# Fitting an antibody Fv to a Flavobacterium cystatin domain

A site built from strands and their adjoining loops sets a binder a mixed chemical problem: it must cover nonpolar side chains closely while making up for the water it strips from nearby polar groups. Here an antibody Fv faces such a site on a cystatin domain-containing protein from Flavobacterium. All structures and binding outcomes below come from computation, with no experimental measurement behind them.

Target sequence, possibly one domain of the protein: MSDNAQLENETLLGGWTNYHAPTPADLAVFSEALNGLLGVRYRPTLVATQIVSGTNYRFQCIASVVHSGLTYDVIASIYRPLRGKSVLVEITPI

Starting Fv: VH: QVQLVQSGAEVKKPGASVKVSCKASGYTFTNYIMEWVRQAPRQGLEWMGEIFPIVNIKRLNQKFKDRVTMTRDTSTSTVYMELSSLRSEDTAVYYCARLHYELGLDYWGQGTLVTVSS VL: DIVMTQTPLSLSVTPGQPASISCRSSQSLLRSDGYTFLYWYLHKPGQPPQLLIYEVSNRASGVPDRFSGSGSGTDFTLKISRVEAEDVGVYYCMQISGLSTTFGGGTKVEIK

Backbone model:
Amino acid sequence: MSDNAQLENETLLGGWTNYHAPTPADLAVFSEALNGLLGVRYRPTLVATQIVSGTNYRFQCIASVVHSGLTYDVIASIYRPLRGKSVLVEITPI
Amino acid sequence: QVQLVQSGAEVKKPGASVKVSCKASGYTFTNYIMEWVRQAPRQGLEWMGEIFPIVNIKRLNQKFKDRVTMTRDTSTSTVYMELSSLRSEDTAVYYCARLHYELGLDYWGQGTLVTVSS
Amino acid sequence: DIVMTQTPLSLSVTPGQPASISCRSSQSLLRSDGYTFLYWYLHKPGQPPQLLIYEVSNRASGVPDRFSGSGSGTDFTLKISRVEAEDVGVYYCMQISGLSTTFGGGTKVEIK
């Protein structure tokens, strides 16, 4: 138990988690970073995180173009600093 | 600032093809759909189609679907519209325009005159 | 395709007087999400089209407040409260839908 717990903690420091369903806290970070209409609606489906000085997020999303309804899959990369607002870093097609 | 610069005027014979370029600057090229619109002499504006650079997906006016090809080069932030099997009625000024999520077609290229004559 | 019909085809207006342009769509432009993607453009010869009004009634940046848009469903109107010499050109309405984008036939505005 303790060796596995320590190894898991060390792996999570600076490593990425596996993708999992977003928690309400994850969704709050997502909403803050994507605040505003960008012509594409993003629906997050899975998230992975990395602890740094703050937290990096990768959200898998289904994107939908507002005008046409065209859909496609992306990863939204977000940085949440220790202080301040979460910031969208990039959106990358899968 | 946002700028769309199109290739120069062309003179073509019936049956030929033309490829017009539109180079974008001043914004994230892949995040905006690019539209193509033309205007024949003494006629109104006519939508030809669009390309979404991030996913390379196109929507084409059915009138042109068999004759128009739209492509993009993300490394040069450039879109291309190629119209084949040209007819005299294809004589027009061809515009590219950026589709903004709220504003619609907010920035337009300067236009490219294509003249189709024997 | 959604057909956009503009009336009148042309207007000859005394400077300082109002002008009104009608645009009618062949089917409702009101979407289930509440948006109506209806736009007005001014096209002057030798220049690309200029955005005037977006989403029925919103003036684009730098467009004078003498321009206003209104309407809903299938009927839309562009009004110019006081026409000036710089307002001369051809006005187009435009709609965006999931299948296509279509323009009205244009309304030429001249100063008499």

HC and LC mark the binder's heavy and light chains, each numbered sequentially. Every step is compared with the reference, the best design so far. At first this is the starting Fv, which cannot be placed reliably on the target.

## Step 1: HC I57T and Y101P

With HC I57T in CDR-H2 and HC Y101P in CDR-H3, the modelled interface deteriorates. Threonine is more polar than isoleucine, and proline replaces an aromatic ring with a backbone constraint. Neither design docks convincingly, so the cause stays open.

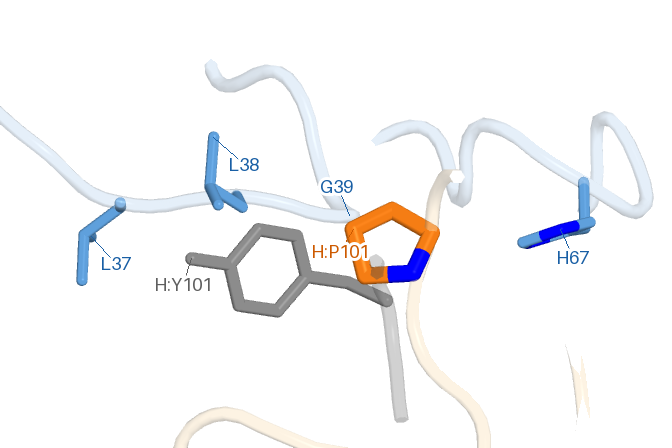
HC Y101P beside target Leu37, Leu38, Gly39 and His67, with the old side chain gray, the new one orange and target residues blue. These views use one predicted model apiece and draw its polar contacts as dashes; the discussion ignores those that don't recur across predictions.

## Step 2: HC Y101T and LC F37R

Pairing HC Y101T with LC F37R in CDR-L1 is expected to give a weaker binder. Both replace aromatic rings with more polar groups, but the pose remains uncertain and their effects cannot be separated.

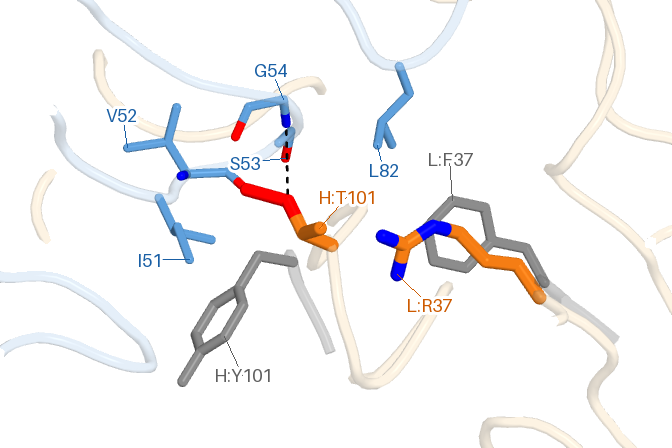
HC Y101T and LC F37R near target Ile51 to Gly54 and Leu82, with the old binder laid onto the new pose.

## Step 3: LC R31G

LC R31G, in CDR-L1, worsens the modelled interface. Glycine removes a charged hydrogen-bond donor and may loosen the loop, though there are no dependable contacts to explain the result.

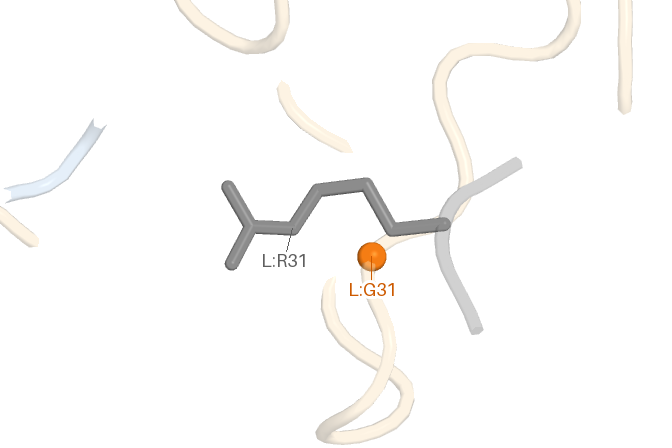
LC R31G with the old binder laid onto the new pose and no target residue near enough to draw.

## Step 4: HC I33N and L99F

HC I33N in CDR-H1 and HC L99F in CDR-H3 together weaken predicted binding. One aliphatic side chain turns polar and the other grows into a ring. With the docking unresolved, either could be responsible.

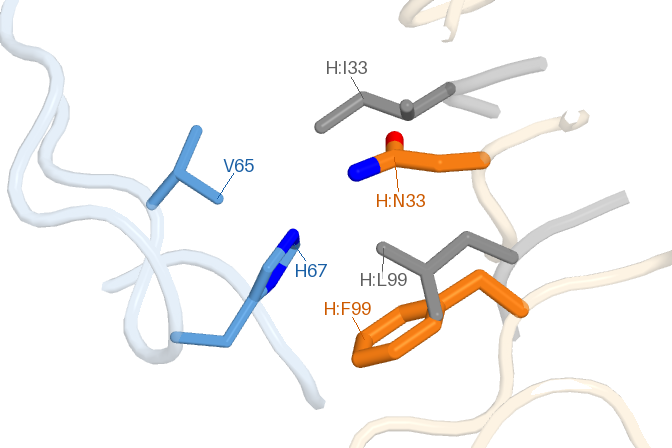
HC I33N and L99F with target Val65 and His67.

## Step 5: LC D33W

The CDR-L1 edit LC D33W is expected to make a weaker binder. A small carboxylate gives way to a bulky neutral indole, and without a trustworthy pose we cannot tell whether charge or size matters.

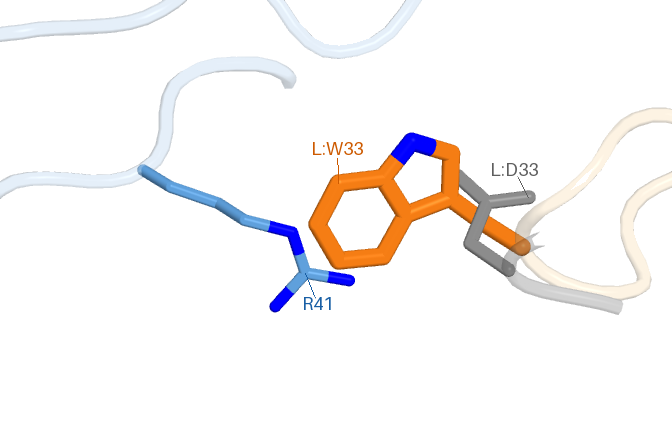
LC D33W beside target Arg41.

## Step 6: HC F52Y and LC I96Y

After HC F52Y in CDR-H2 and LC I96Y in CDR-L3, the modelled interface deteriorates. Each adds a hydroxyl that would be costly to bury unpaired, but the placement is too uncertain to check this. The starting Fv remains the reference.

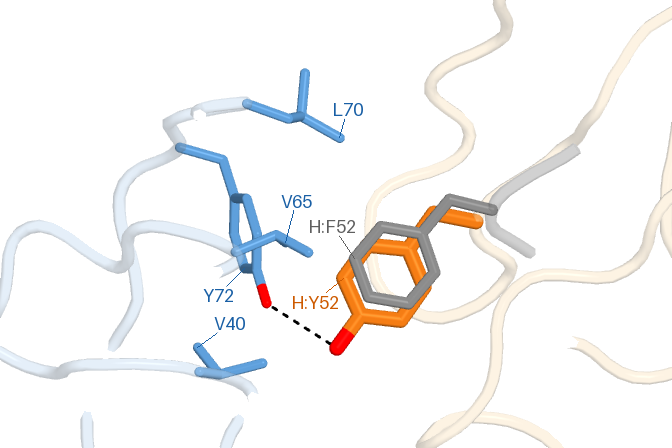
HC F52Y among target Val40, Val65, Leu70 and Tyr72.

## Step 7: HC I54L

With HC I54L in CDR-H2, the modelled interface improves, and this variant becomes the reference. The Fv now takes a credible pose, in which HC Leu54 just grazes target Tyr72, Ile91 and Pro93. Moving the side chain's branch away from the backbone may help the loop settle against this largely nonpolar patch, although such light contacts hardly explain the gain alone.

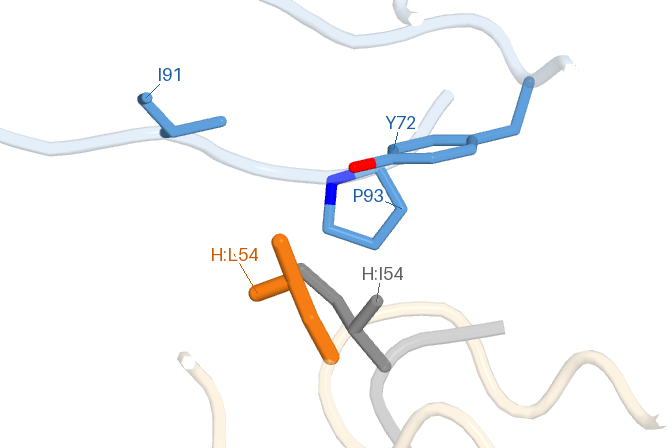
HC I54L near target Tyr72, Ile91 and Pro93.

## Step 8: HC I57Y

HC I57Y is expected to yield a much weaker binder. In the reference, HC Ile57 rests against target Leu70 and Tyr72; with tyrosine, the pose is no longer reliable. The long, rigid phenol probably fits poorly where a compact aliphatic group meets the strand.

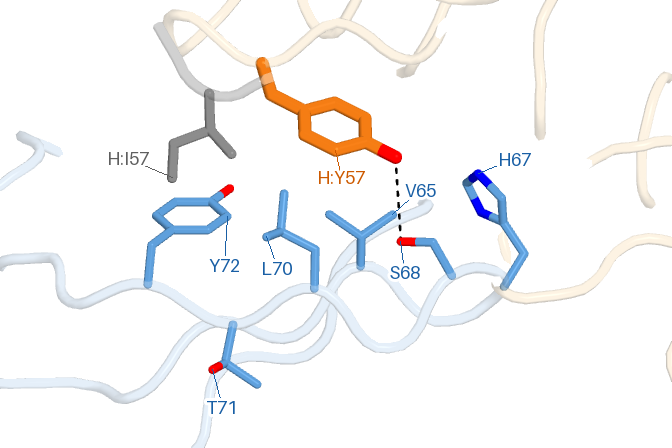
HC I57Y with target Val65, His67, Ser68 and Leu70 to Tyr72.

## Step 9: LC S97T

Predicted binding weakens with LC S97T in CDR-L3. The serine brushes target His67 and Ser68, whereas threonine brushes only His67. Meanwhile HC Leu54 gains packing against target Pro93, and HC Tyr101 against target Val66, so the contacts offer no clear reason for the decline.

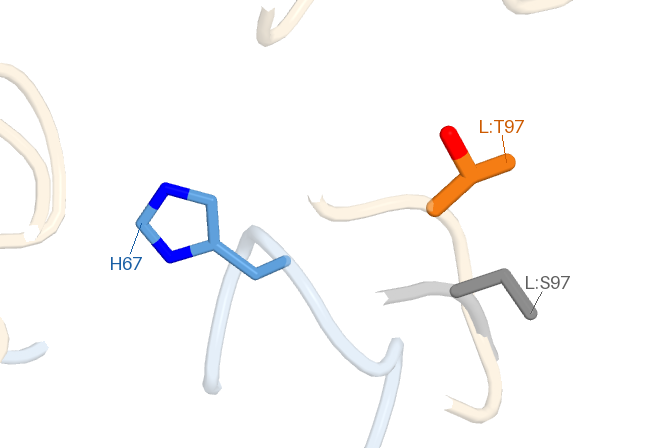
LC S97T beside target His67.

## Step 10: LC T101P

LC T101P makes the modelled interface deteriorate sharply. LC Thr101 has no persistent contact with the target, yet proline leaves the docking uncertain. The effect is presumably indirect, since proline removes a backbone NH and could distort the adjoining part of CDR-L3.

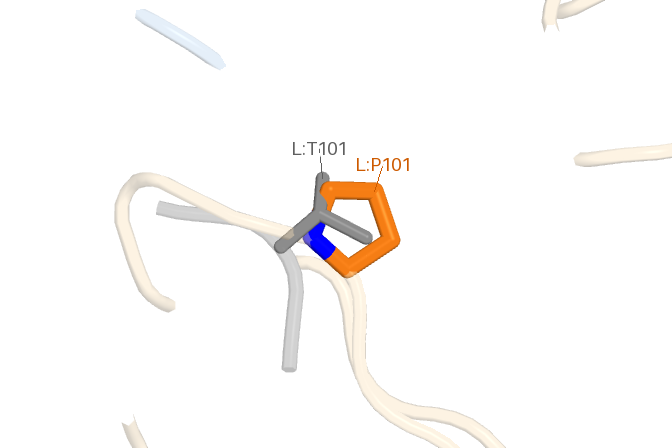
LC T101P, with no target residue within drawing distance.

## Step 11: HC Y101V

A weaker binder is expected from HC Y101V. The tyrosine lies against target Leu38 and Gly39, and its backbone hydrogen-bonds to target His67; the valine variant has no dependable pose. A flat ring can cover the backbone exposed at a glycine, which a short, branched side chain probably does less well.

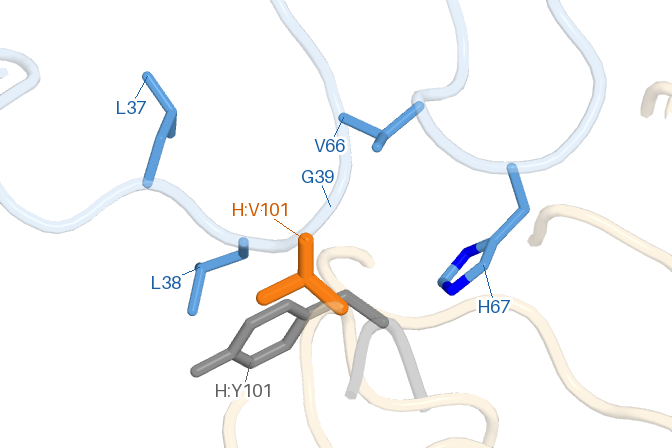
HC Y101V with target Leu37 to Gly39, Val66 and His67.

## Step 12: HC R59N and LC D33W

Combining HC R59N in CDR-H2 with LC D33W greatly worsens the modelled interface. In the reference, HC Arg59 leans on target Ser68 and LC Asp33 forms a salt bridge with target Arg41; the variant cannot be placed with confidence. Losing that charge pair plausibly contributes, and LC D33W alone was unfavorable in step 5, though on a different background.

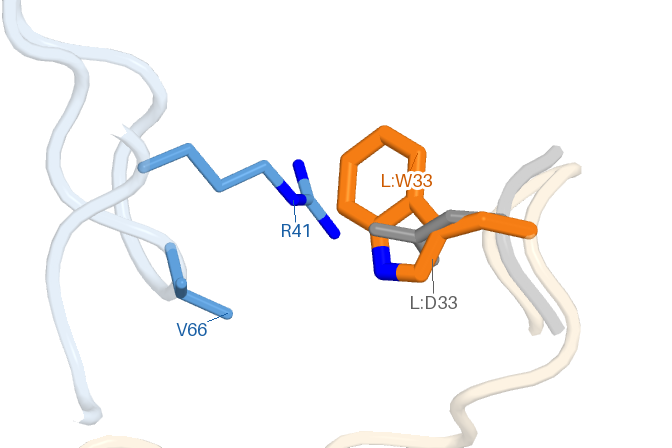
LC D33W near target Arg41 and Val66, with the variant laid onto the earlier design's pose.

## Step 13: LC R31A

The LC R31A variant is expected to be a far weaker binder. LC Arg31 hydrogen-bonds to the backbone of target Val66 and His67, while sitting close to the like charge of target Arg41. Alanine removes both features and the pose becomes uncertain, suggesting that the bonds outweigh the repulsion.

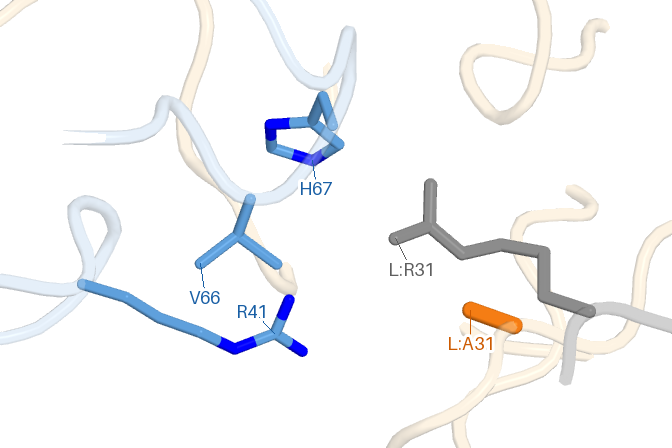
LC R31A near target Arg41, Val66 and His67, with the variant laid onto the earlier design's pose.

## Step 14: LC F37P and Y39R

Under LC F37P and LC Y39R, both in CDR-L1, the modelled interface deteriorates severely. LC Phe37 covers target Val66 and His67, and LC Tyr39 hydrogen-bonds to the same histidine. Replacing both leaves no credible pose, perhaps because this target loop loses its nonpolar cover and a polar partner at once.

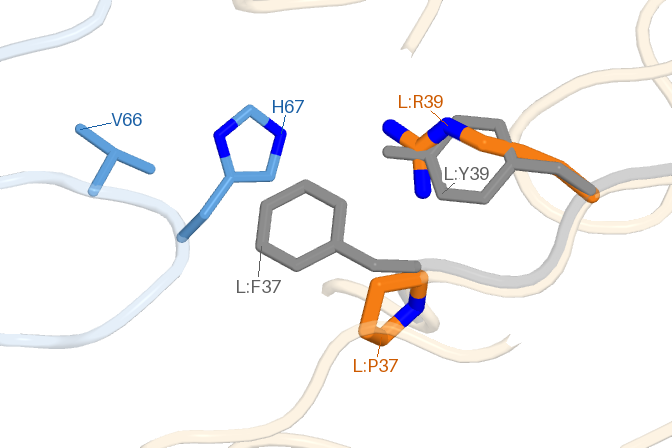
LC F37P and Y39R near target Val66 and His67, with the variant laid onto the earlier design's pose.

## Step 15: HC I33F

HC I33F is expected to make a stronger binder and joins HC I54L in the reference. Isoleucine contacts target Val65, while phenylalanine also reaches His67, against which HC Glu50 now packs and forms a hydrogen bond. LC Arg31 is no longer close to target Arg41. Better enclosure of the histidine seems to outweigh the loss of HC Phe52's contact with target Val65 and of HC Tyr101's backbone bond to target His67.

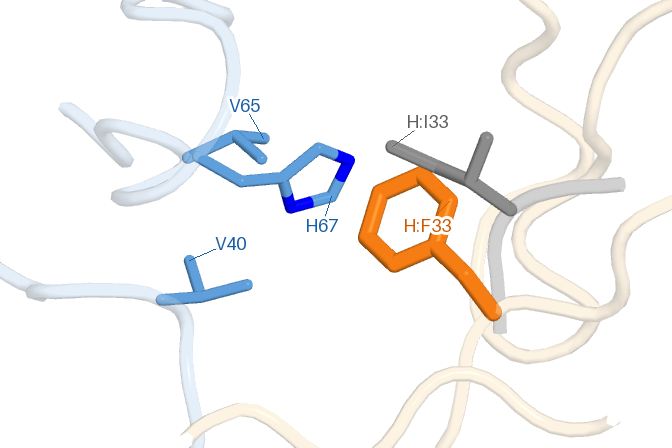
HC I33F with target Val40, Val65 and His67.

## Step 16: HC F52W and LC Y35D

With HC F52W and the CDR-L1 edit LC Y35D, the modelled interface improves greatly, and both enter the reference. HC Phe52 meets only target Val40, whereas the broader indole spans Val40, Tyr42 and Tyr72. LC Tyr35 skims target Arg41, and the aspartate makes no lasting contact.

Elsewhere, HC Asn31 gains hydrogen bonds to the backbone of target Gly36 and Leu38 and packs against Leu37. HC Val55 leaves target Tyr72, and HC Arg59 leaves target Ser68. Wider aromatic packing is an attractive explanation, but neither edit is tested alone, so the credit belongs to the pair.

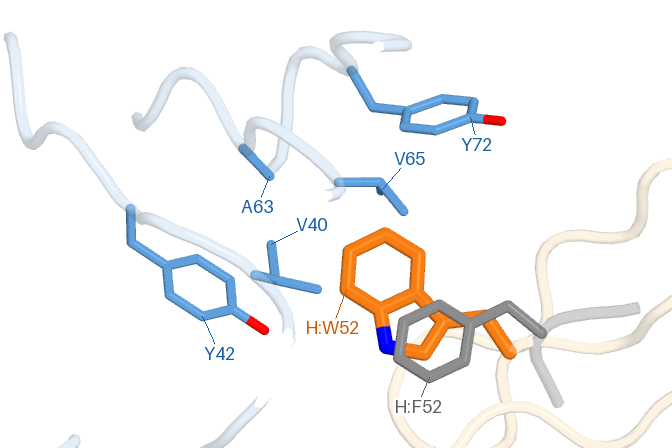
HC F52W among target Val40, Tyr42, Ala63, Val65 and Tyr72.

## Step 17: LC R31K

LC R31K weakens predicted binding. Arginine's hydrogen bonds to the backbone of target Val66 and His67 give way to glancing contacts along Val66 to Gly69. HC Asn31 loses its packing against target Leu37 and its bond to Leu38, and HC Phe33 loses target His67. New bonds to that histidine from LC Tyr39 and the HC Tyr101 backbone apparently do not compensate. Since lysine keeps the charge, the guanidinium's reach and geometry probably matter.

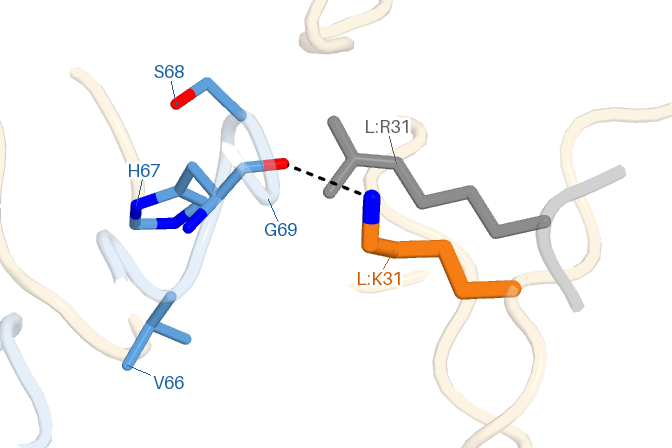
LC R31K beside target Val66, His67, Ser68 and Gly69.

## Step 18: HC F33G

HC F33G is expected to produce a much weaker binder. The ring lies against target Val40, Val65 and His67, while glycine holds no stable contact, and the pose shifts. HC Trp52 trades target Tyr42 for Val65, and HC Asn31 loses its bonds to the target backbone, although HC Tyr32 now bonds to the backbone of target Leu38 and covers Gly39. The Fv appears to rearrange around a gap it cannot fill.

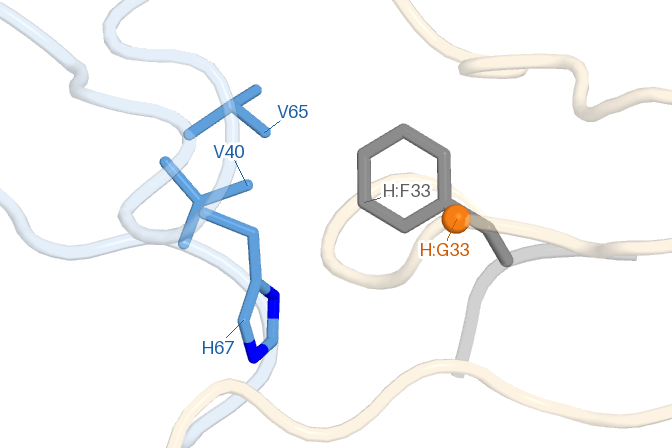
HC F33G with target Val40, Val65 and His67.

## The resulting Fv

The best design is that of step 16, carrying HC I33F, F52W and I54L with LC Y35D. Its interface is confidently modelled, and it is expected to be a far stronger binder than the start.

Final Fv: VH: QVQLVQSGAEVKKPGASVKVSCKASGYTFTNYFMEWVRQAPRQGLEWMGEIWPLVNIKRLNQKFKDRVTMTRDTSTSTVYMELSSLRSEDTAVYYCARLHYELGLDYWGQGTLVTVSS VL: DIVMTQTPLSLSVTPGQPASISCRSSQSLLRSDGDTFLYWYLHKPGQPPQLLIYEVSNRASGVPDRFSGSGSGTDFTLKISRVEAEDVGVYYCMQISGLSTTFGGGTKVEIK

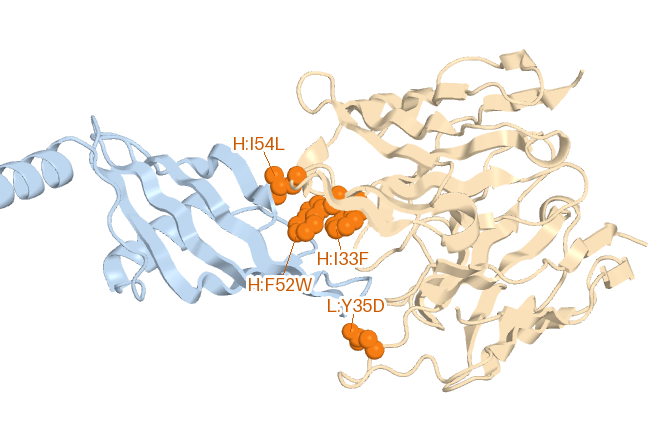
The whole final complex, with the target pale blue, the binder pale orange and side chains that differ from the start as orange spheres.

## What this target wants from a binder

The predictions favor aromatic bulk over target Val40, Tyr42, Val65 and Tyr72, supplied by HC Phe33 and Trp52. Beside them, aliphatic HC Leu54, Val55 and Ile57 cover target Leu37, Tyr72, Ile91 and Thr92, and the HC Tyr101 ring lies over target Gly39 and Val66.

They also favor enclosing target His67 with HC Phe33, HC Leu99, LC Phe37 and LC Ile96, with HC Glu50 as its polar partner. Exposed target backbone takes hydrogen bonds from LC Arg31 at Val66 and His67, HC Asn31 at Gly36 and Leu38, and the LC Gly98 backbone at Ser68.

The models argue against shrinking HC Phe33 or Tyr101, replacing LC Arg31 even with lysine, and putting tyrosine at HC 57 or tryptophan at LC 33. Threonine at LC 97 and proline at LC 101 are also disfavored, so a position with little target contact is not necessarily free to change.